User: My starting design is a 77-residue minibinder against a 3-hydroxylacyl-ACP dehydratase from an unclassified Nitrospira.

Target: MEPCCDAISELVPHHGSMCLLDAVEAWDDHHIVCRATSHLRRDNPLRDSSGLRALCAIEYGAQAIAAHATLLGNGHRQCVADGVLASLRDVTTTRSHLDGLKGALTILATLQLSHQQGRIYDVTVTGDGQTLLTGRLSVMLQPDNLGEASSLSREGAA

Starting design: GYYLVVILNLDGTHTLTNYEYDPDTDTWTKLSEITYDENGKVISEEINEYFKKLGPNVPKKAYEDDDGNQVLVYEYR

In silico complex, binder last:
Amino acid sequence: MEPCCDAISELVPHHGSMCLLDAVEAWDDHHIVCRATSHLRRDNPLRDSSGLRALCAIEYGAQAIAAHATLLGNGHRQCVADGVLASLRDVTTTRSHLDGLKGALTILATLQLSHQQGRIYDVTVTGDGQTLLTGRLSVMLQPDNLGEASSLSREGAA
Amino acid sequence: GYYLVVILNLDGTHTLTNYEYDPDTDTWTKLSEITYDENGKVISEEINEYFKKLGPNVPKKAYEDDDGNQVLVYEYR
Repeated sequence: MEPCCDAISELVPHHGSMCLLDAVEAWDDHHIVCRATSHLRRDNPLRDSSGLRALCAIEYGAQAIAAHATLLGNGHRQCVADGVLASLRDVTTTRSHLDGLKGALTILATLQLSHQQGRIYDVTVTGDGQTLLTGRLSVMLQPDNLGEASSLSREGAA
Repeated sequence: GYYLVVILNLDGTHTLTNYEYDPDTDTWTKLSEITYDENGKVISEEINEYFKKLGPNVPKKAYEDDDGNQVLVYEYR
């Protein structure tokens, strides 16, 4: 895997506090490793009165997948990859909440299958030396300009 | 609007349900529902109508339901 110099804000469509990742640490054609500290912040938009639920780590995986898709489409910088979380399988958590962790999260997403717009990744989210969530995520990737239109739209302005 | 609801059931299965919500009538319409066993095999499937995937979905909330299942809700933009 190689290091990444791109800012995370340029790799994912998420903005402000909804951008949960800090950085891409390494990637290749099949893997991406991201770092996050947003679980430590009070302004995390996924918090409720009970705290930050561990199932929210799914979204950390989804954002890592979006960043990986953008990096794979390197020749199309203006088209930030965005995805539709379509399916989850084999999801396991080791705790109810992400609260109480002291360090950063590490998000590993491994590309297992690529077919047309569909992608399947295996995701592992780790924190404080422990696996917090594993799962298999299926996403449908879309160019930025397709996010507001029906699926019949094939605008090339991407 | 359109929503994806993910439920991790206590029995090790998980369920994905797509809804359309009409705020004018406060009506939820199920568009699809798929339940997977602990090995990822589909054990039930209901597709009630074609729905359009119009864009990215974003998480809205995560909670524990009255039965103890973990729930994650996404909204389609």

How does it sit?

Model: All structures and binding outcomes here are computed, not measured. The binder lays its strands against a largely hydrophobic patch, with its L4, V6, L8 and L72 covering target L85, L88, V91, L55 and I58. Binder H14, G40 and N57 form hydrogen bonds along the target stretch from L85 to D90, and binder Y74 forms one to target E59. Salt bridges join binder E64 to target R53 and binder R77 to target D82.

User: Is binding lost with G55->N?

Model: Yes, predicted binding declines. Binder G55 lies in a loop that grazes target V84 and Q142, and with asparagine there, no reliable pose emerges. The loop may need glycine's small size or backbone freedom. The starting design remains the running best.

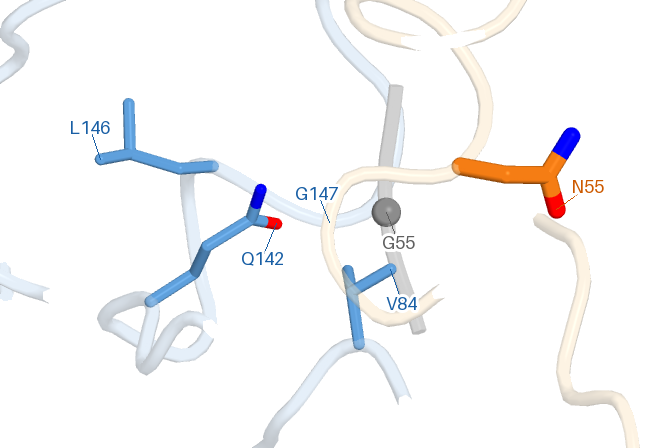
G55->N is overlaid on the earlier pose near target V84 and Q142, with the old side chain gray, the new one orange and target residues blue. Here and below, any dashes link polar atoms that lie close in one sampled model; the text follows the consensus of the predictions, so the two can differ.

User: Might the L16->F + G55->F + A62->H variant bind more poorly?

Model: Yes, poorer binding is expected. Binder L16, on strand 2, rests against target S87, while binder A62, on strand 5, skims target D48, R53 and C56. With rings at both positions and in place of the loop glycine, the binder's placement becomes uncertain. Crowding is plausible, but no single edit can be blamed.

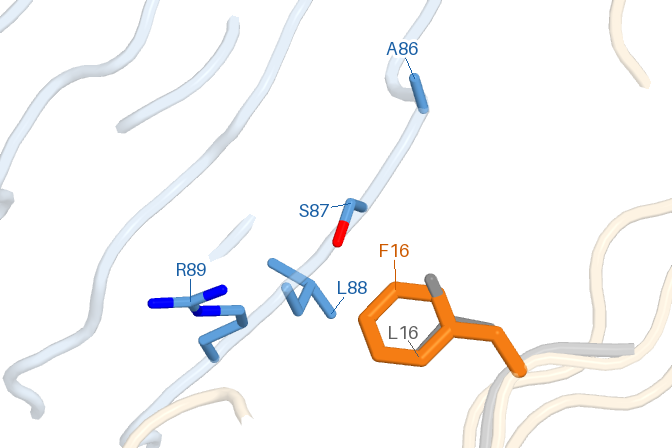
L16->F is overlaid on the earlier pose beside target A86 through R89.

User: With L16->I alone, does the binder become less sticky?

Model: No, it is predicted to become stickier. Isoleucine lies against target S87 just as leucine does. Elsewhere, binder H14 stops packing against target L88, and binder R77 loses its salt bridge, so the contacts don't explain the gain. Isoleucine branches close to the backbone, which may suit the strand. This edit is carried forward.

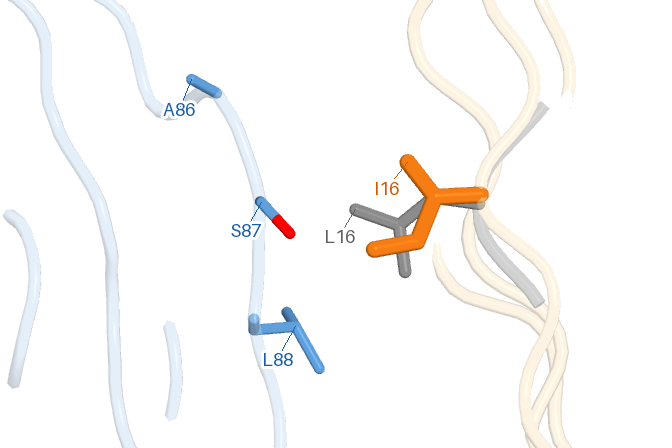
L16->I is shown with target A86, S87 and L88.

User: How would H14->N change engagement with the target?

Model: It greatly strengthens modelled engagement. In the running best, this strand 2 histidine leans on target R89. Asparagine instead hydrogen-bonds to the backbone of target D90 and V91 and nestles against V91. Its short amide can both donate and accept hydrogen bonds, which probably fits this loop's exposed backbone better than a ring does. The variant becomes the running best.

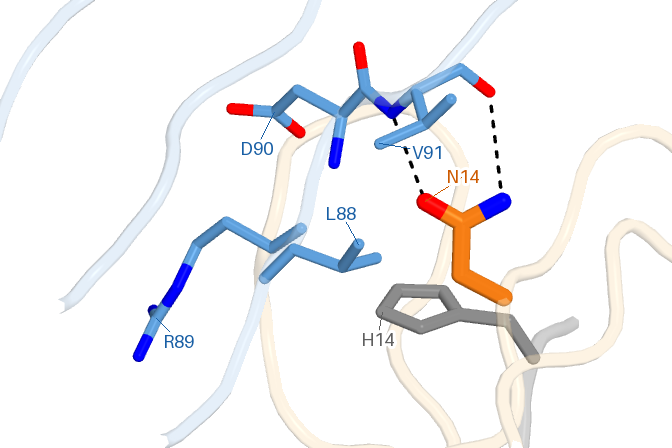
H14->N is shown with target L88, R89, D90 and V91.

User: What consequence does L8->F + E64->Q + Q70->Y have for binding?

Model: Predicted binding becomes much weaker. Binder L8, on strand 1, fits against target L55 and V91. Binder Q70, on strand 6, hydrogen-bonds to target R53, which binder E64 now only brushes. The variant has no dependable pose. The rings may overfill the patch or sacrifice that bond, and a negative charge near the arginine also goes, but these effects can't be separated.

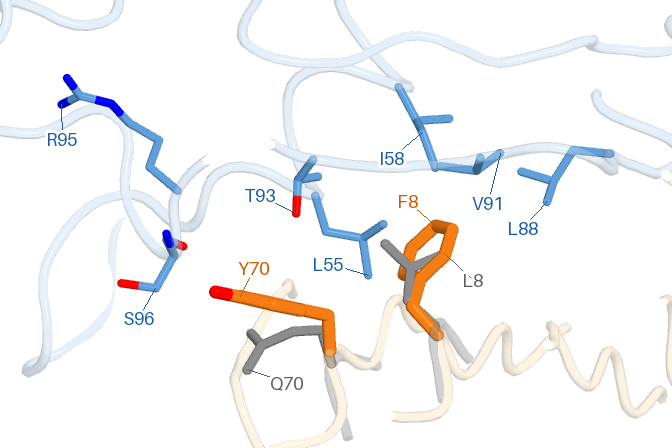
L8->F and Q70->Y are overlaid on the earlier pose near target L55, I58, V91 and T93.

User: Is binding lost with V71->F?

Model: Yes, computed binding declines sharply. Binder V71, on strand 6, has only glancing contact with target L55, and phenylalanine finds no lasting partner. The pose shifts, separating binder L4 from target L85, ending binder N14's packing against target V91 and breaking binder G40's bond to target R89. The larger side chain may disturb how the sheet sits.

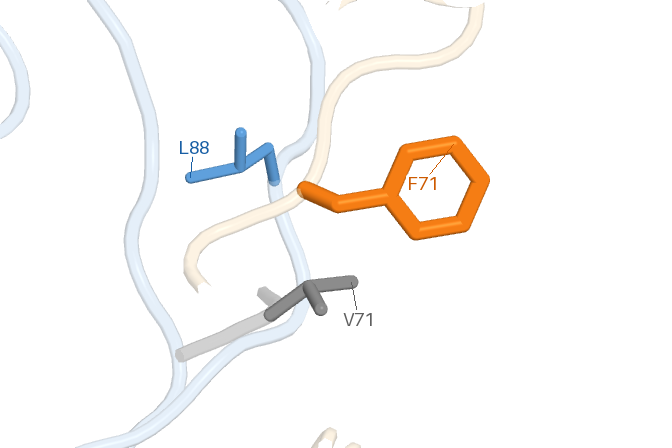
V71->F is shown near target L88, with the old binder overlaid on the new pose.

User: Might Y36->F + Y63->L + L72->A be expected to bind more poorly?

Model: Yes, far poorer binding is expected. Binder Y36, on strand 3, lies against target R89, binder Y63 grazes target R53, and binder L72, on strand 6, covers target L55 and I58. No convincing pose remains after the edits. Alanine could leave those hydrophobic helix residues uncovered, though either tyrosine edit may also contribute.

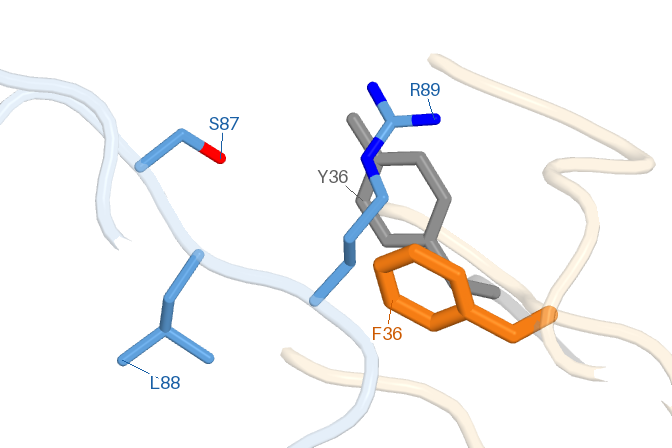
Y36->F is overlaid on the earlier pose beside target S87, L88 and R89.

User: With Y50->N + L54->Q + P59->L, does the binder become less sticky?

Model: Yes, much less sticky in the prediction. Binder loop positions 50 and 54 lose faint contacts with target G156, Q142 and A149. On strand 5, leucine keeps proline's contacts with target L46 and E59 but loses target M18. The pose shifts, and although binder I16 and Q70 gain packing, binder N14 loses both backbone bonds. That loss may explain the decline, whichever edit causes it.

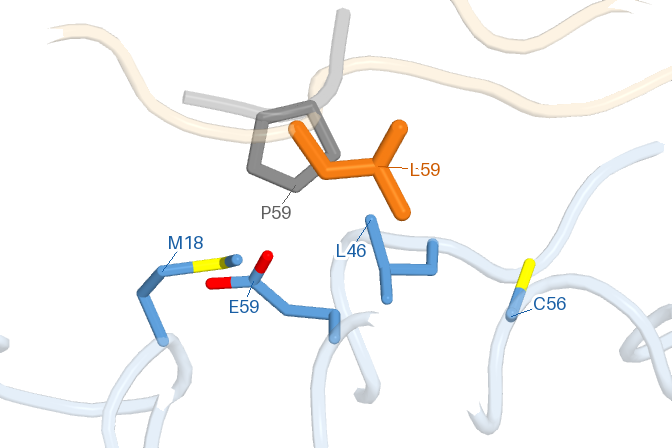
P59->L is shown with target M18, L46, C56 and E59.

User: How would D37->N change engagement?

Model: It leaves predicted engagement about unchanged. This binder loop position hardly reaches target D90 with either side chain, so its charge seems to matter little. The edit is not carried forward.

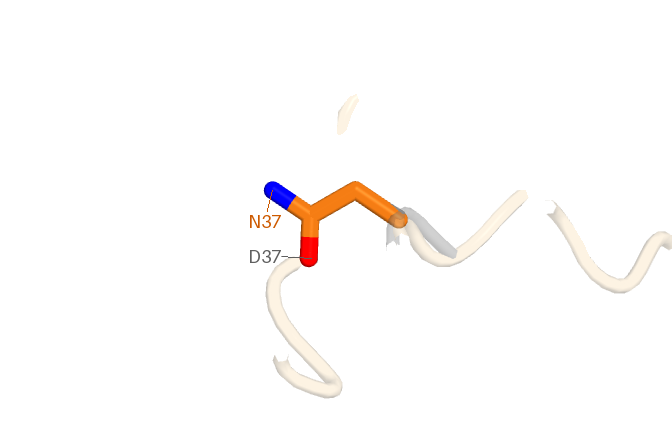
D37->N is shown with no target residue close enough to draw.

User: What does Y36->D + E49->D + Y63->W do to binding?

Model: Modelled binding becomes much weaker. Binder position 36 trades packing against target R89 for a hydrogen bond to the backbone of target D90. Binder position 49 still has no stable contact, and position 63 still just skims target R53. The pose moves, bringing binder L8 onto target T93 and binder Y74 onto target I58. These gains may not make up for losing an aromatic ring against arginine, though that edit isn't isolated.

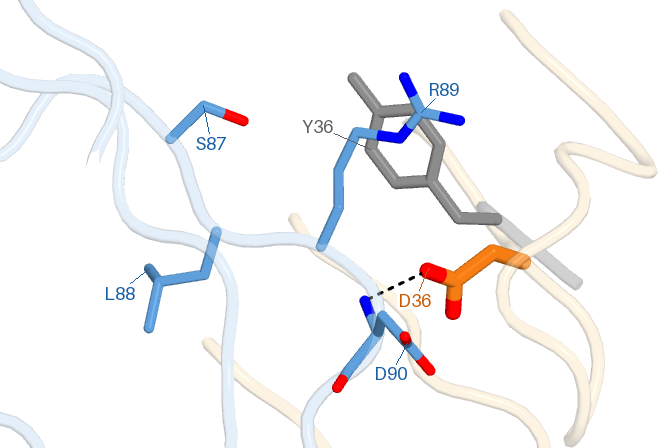
Y36->D is shown with target S87 through D90.

User: Is binding lost with V6->I + N14->V + L54->T?

Model: Yes, predicted binding declines steeply. In the running best, binder V6 meets target L88, binder N14 bonds to the backbone of target D90 and V91, and binder L54 brushes target Q142 and A149. The variant can't be placed reliably. Valine's side chain cannot form asparagine's hydrogen bonds, making N14->V a likely but unproven cause.

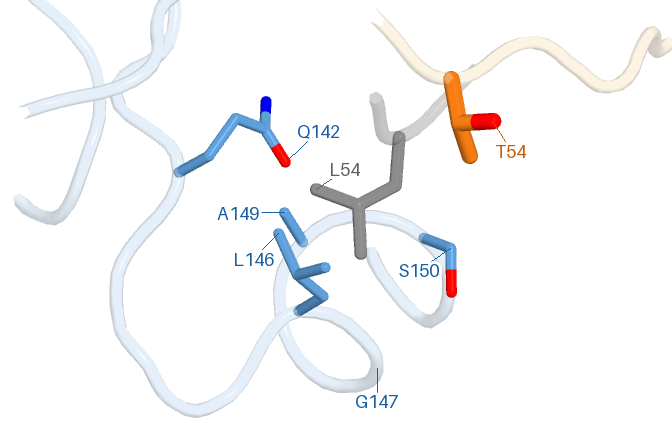
L54->T is overlaid on the earlier pose near target Q142, L146 and A149.

User: Might the N57->L variant bind more poorly?

Model: Yes, much poorer binding is expected. Binder N57, on strand 5, touches target V84 and hydrogen-bonds to the backbone of target L85. Leucine is similar in size but nonpolar, and it yields no trustworthy pose. This suggests that the polar group matters even among hydrophobic neighbours.

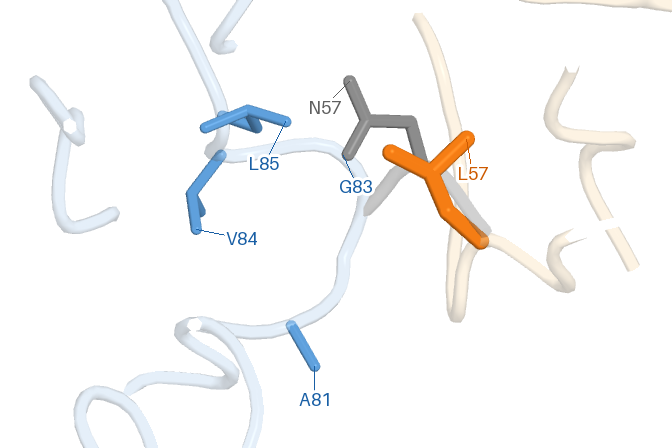
N57->L is shown with target A81, G83, V84 and L85.

User: With V6->I + T17->I + K60->V, does the binder become less sticky?

Model: No, it is computed to be stickier. On strand 1, binder I6 keeps valine's contact with target L88 and may fill the space better. Binder positions 17 and 60 make no persistent target contact before or after, but isoleucine and valine could stabilize their strands. The credit can't be divided, and all three edits join the running best.

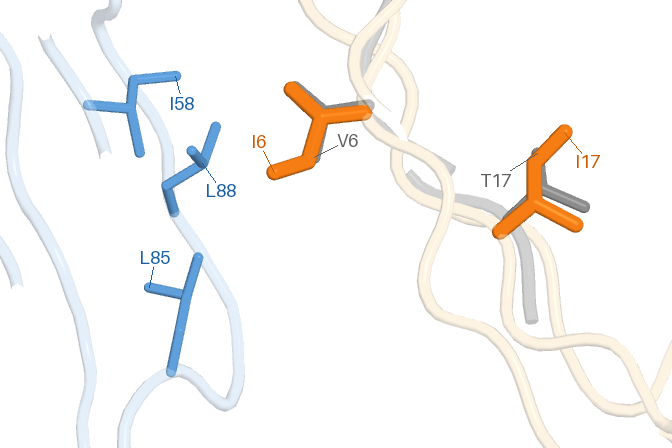
V6->I and T17->I are shown with target I58, L85 and L88.

User: How would I16->Y change engagement?

Model: It greatly weakens predicted engagement. Binder I16 now rests on target L88. Tyrosine bonds to that residue's backbone and lies against target S87, but the pose shifts. Binder L4 leaves target L85, and binder N14 loses its bonds to target D90 and V91. The ring seems to win a local bond at the expense of the wider fit.

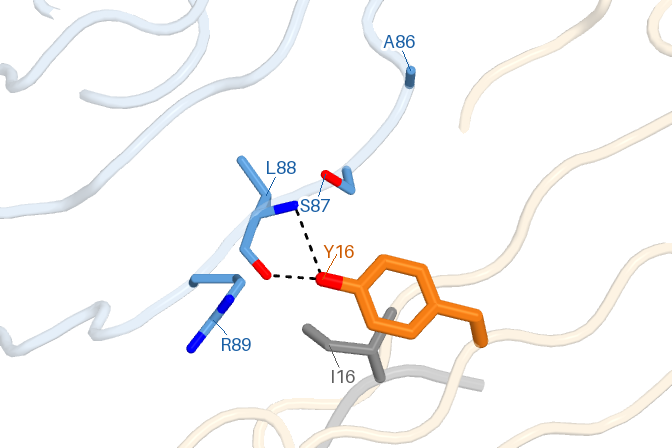
I16->Y is shown with target A86 through R89.

User: What consequence does N57->T have?

Model: Computed binding becomes much weaker. Asparagine bonds to the backbone of target L85, whereas threonine leaves the binder without a clear pose. Threonine is polar but shorter and branched. Since leucine also fares badly, the position probably needs the amide's particular reach and geometry.

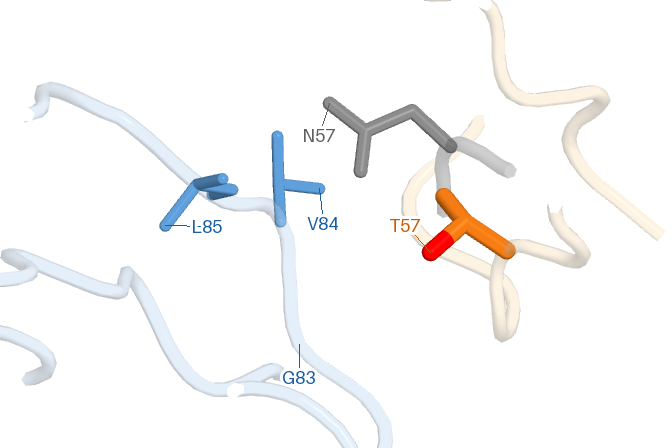
N57->T is shown with target G83, V84 and L85.

User: Is binding lost with P59->A?

Model: No, predicted binding is roughly preserved. Alanine keeps the contacts with target L46 and E59 but gives up target M18, which binder V58 picks up. Binder E64 also regains its salt bridge to target R53. These changes may compensate, so proline's ring seems dispensable. The running best keeps P59.

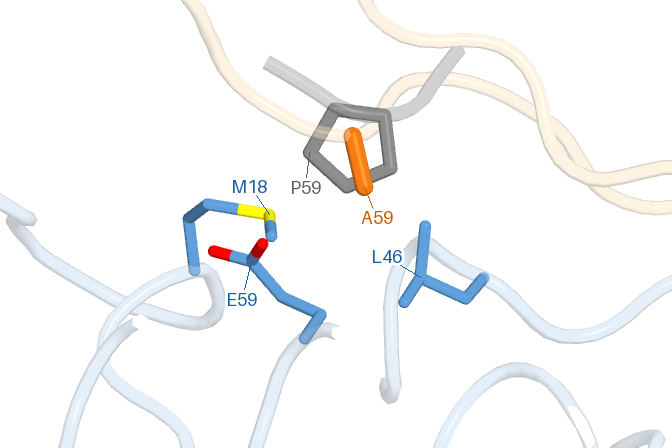
P59->A is shown with target M18, L46 and E59.

User: Might the A62->R variant bind more poorly?

Model: Yes, far poorer binding is expected. Binder A62 lightly touches target D48, R53 and C56, and with arginine no credible pose appears. A long, positive side chain may be crowded there or repelled by target R53. The edit is dropped.

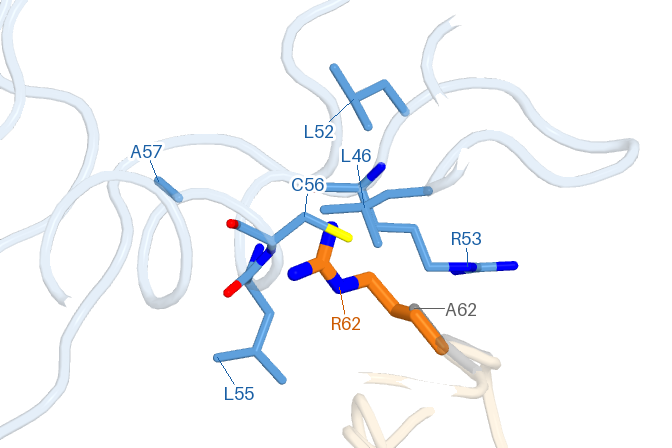
A62->R is overlaid on the earlier pose near target L46, R53 and C56.

User: Which design is best overall?

Model: It is the one carrying V6->I + H14->N + L16->I + T17->I + K60->V, which is predicted to bind far better than the start, with a confidently modelled interface.

Final design: GYYLVIILNLDGTNTIINYEYDPDTDTWTKLSEITYDENGKVISEEINEYFKKLGPNVPVKAYEDDDGNQVLVYEYR

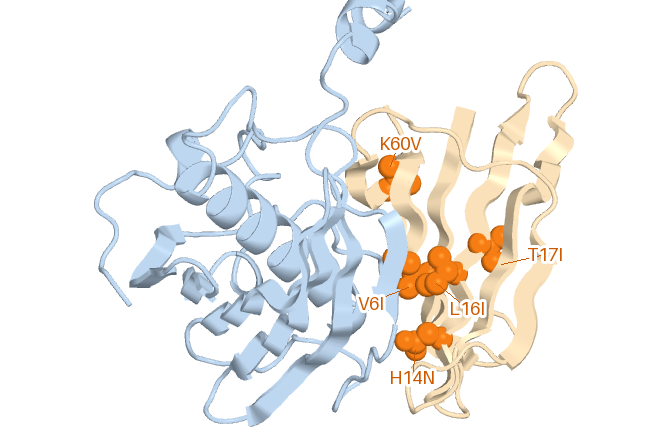
The whole final complex shows the target in pale blue, the binder in pale orange and the side chains that differ from the start as orange spheres.

User: What does this target want from a binder?

Model: The predictions favor hydrophobic packing flanked by hydrogen bonds to the target's backbone. Asparagine suits binder position 14, facing target D90 and V91, and position 57, facing target L85. Medium aliphatic side chains at binder positions 4, 6, 8, 16 and 72 cover target L85, L88, V91, L55 and I58. Around them, the favored design keeps its Y36 against target R89, its G40 backbone bonded to target R89 and D90, its Q70 bonded to target R53 and its Y74 bonded to target E59. Binder position 59 accepts proline or alanine.

The predictions disfavor replacing either asparagine, putting aromatic rings at binder positions 16 or 71, and enlarging binder G55 or A62. They also warn against adding a contact at the price of shifting the pose and losing the existing backbone bonds.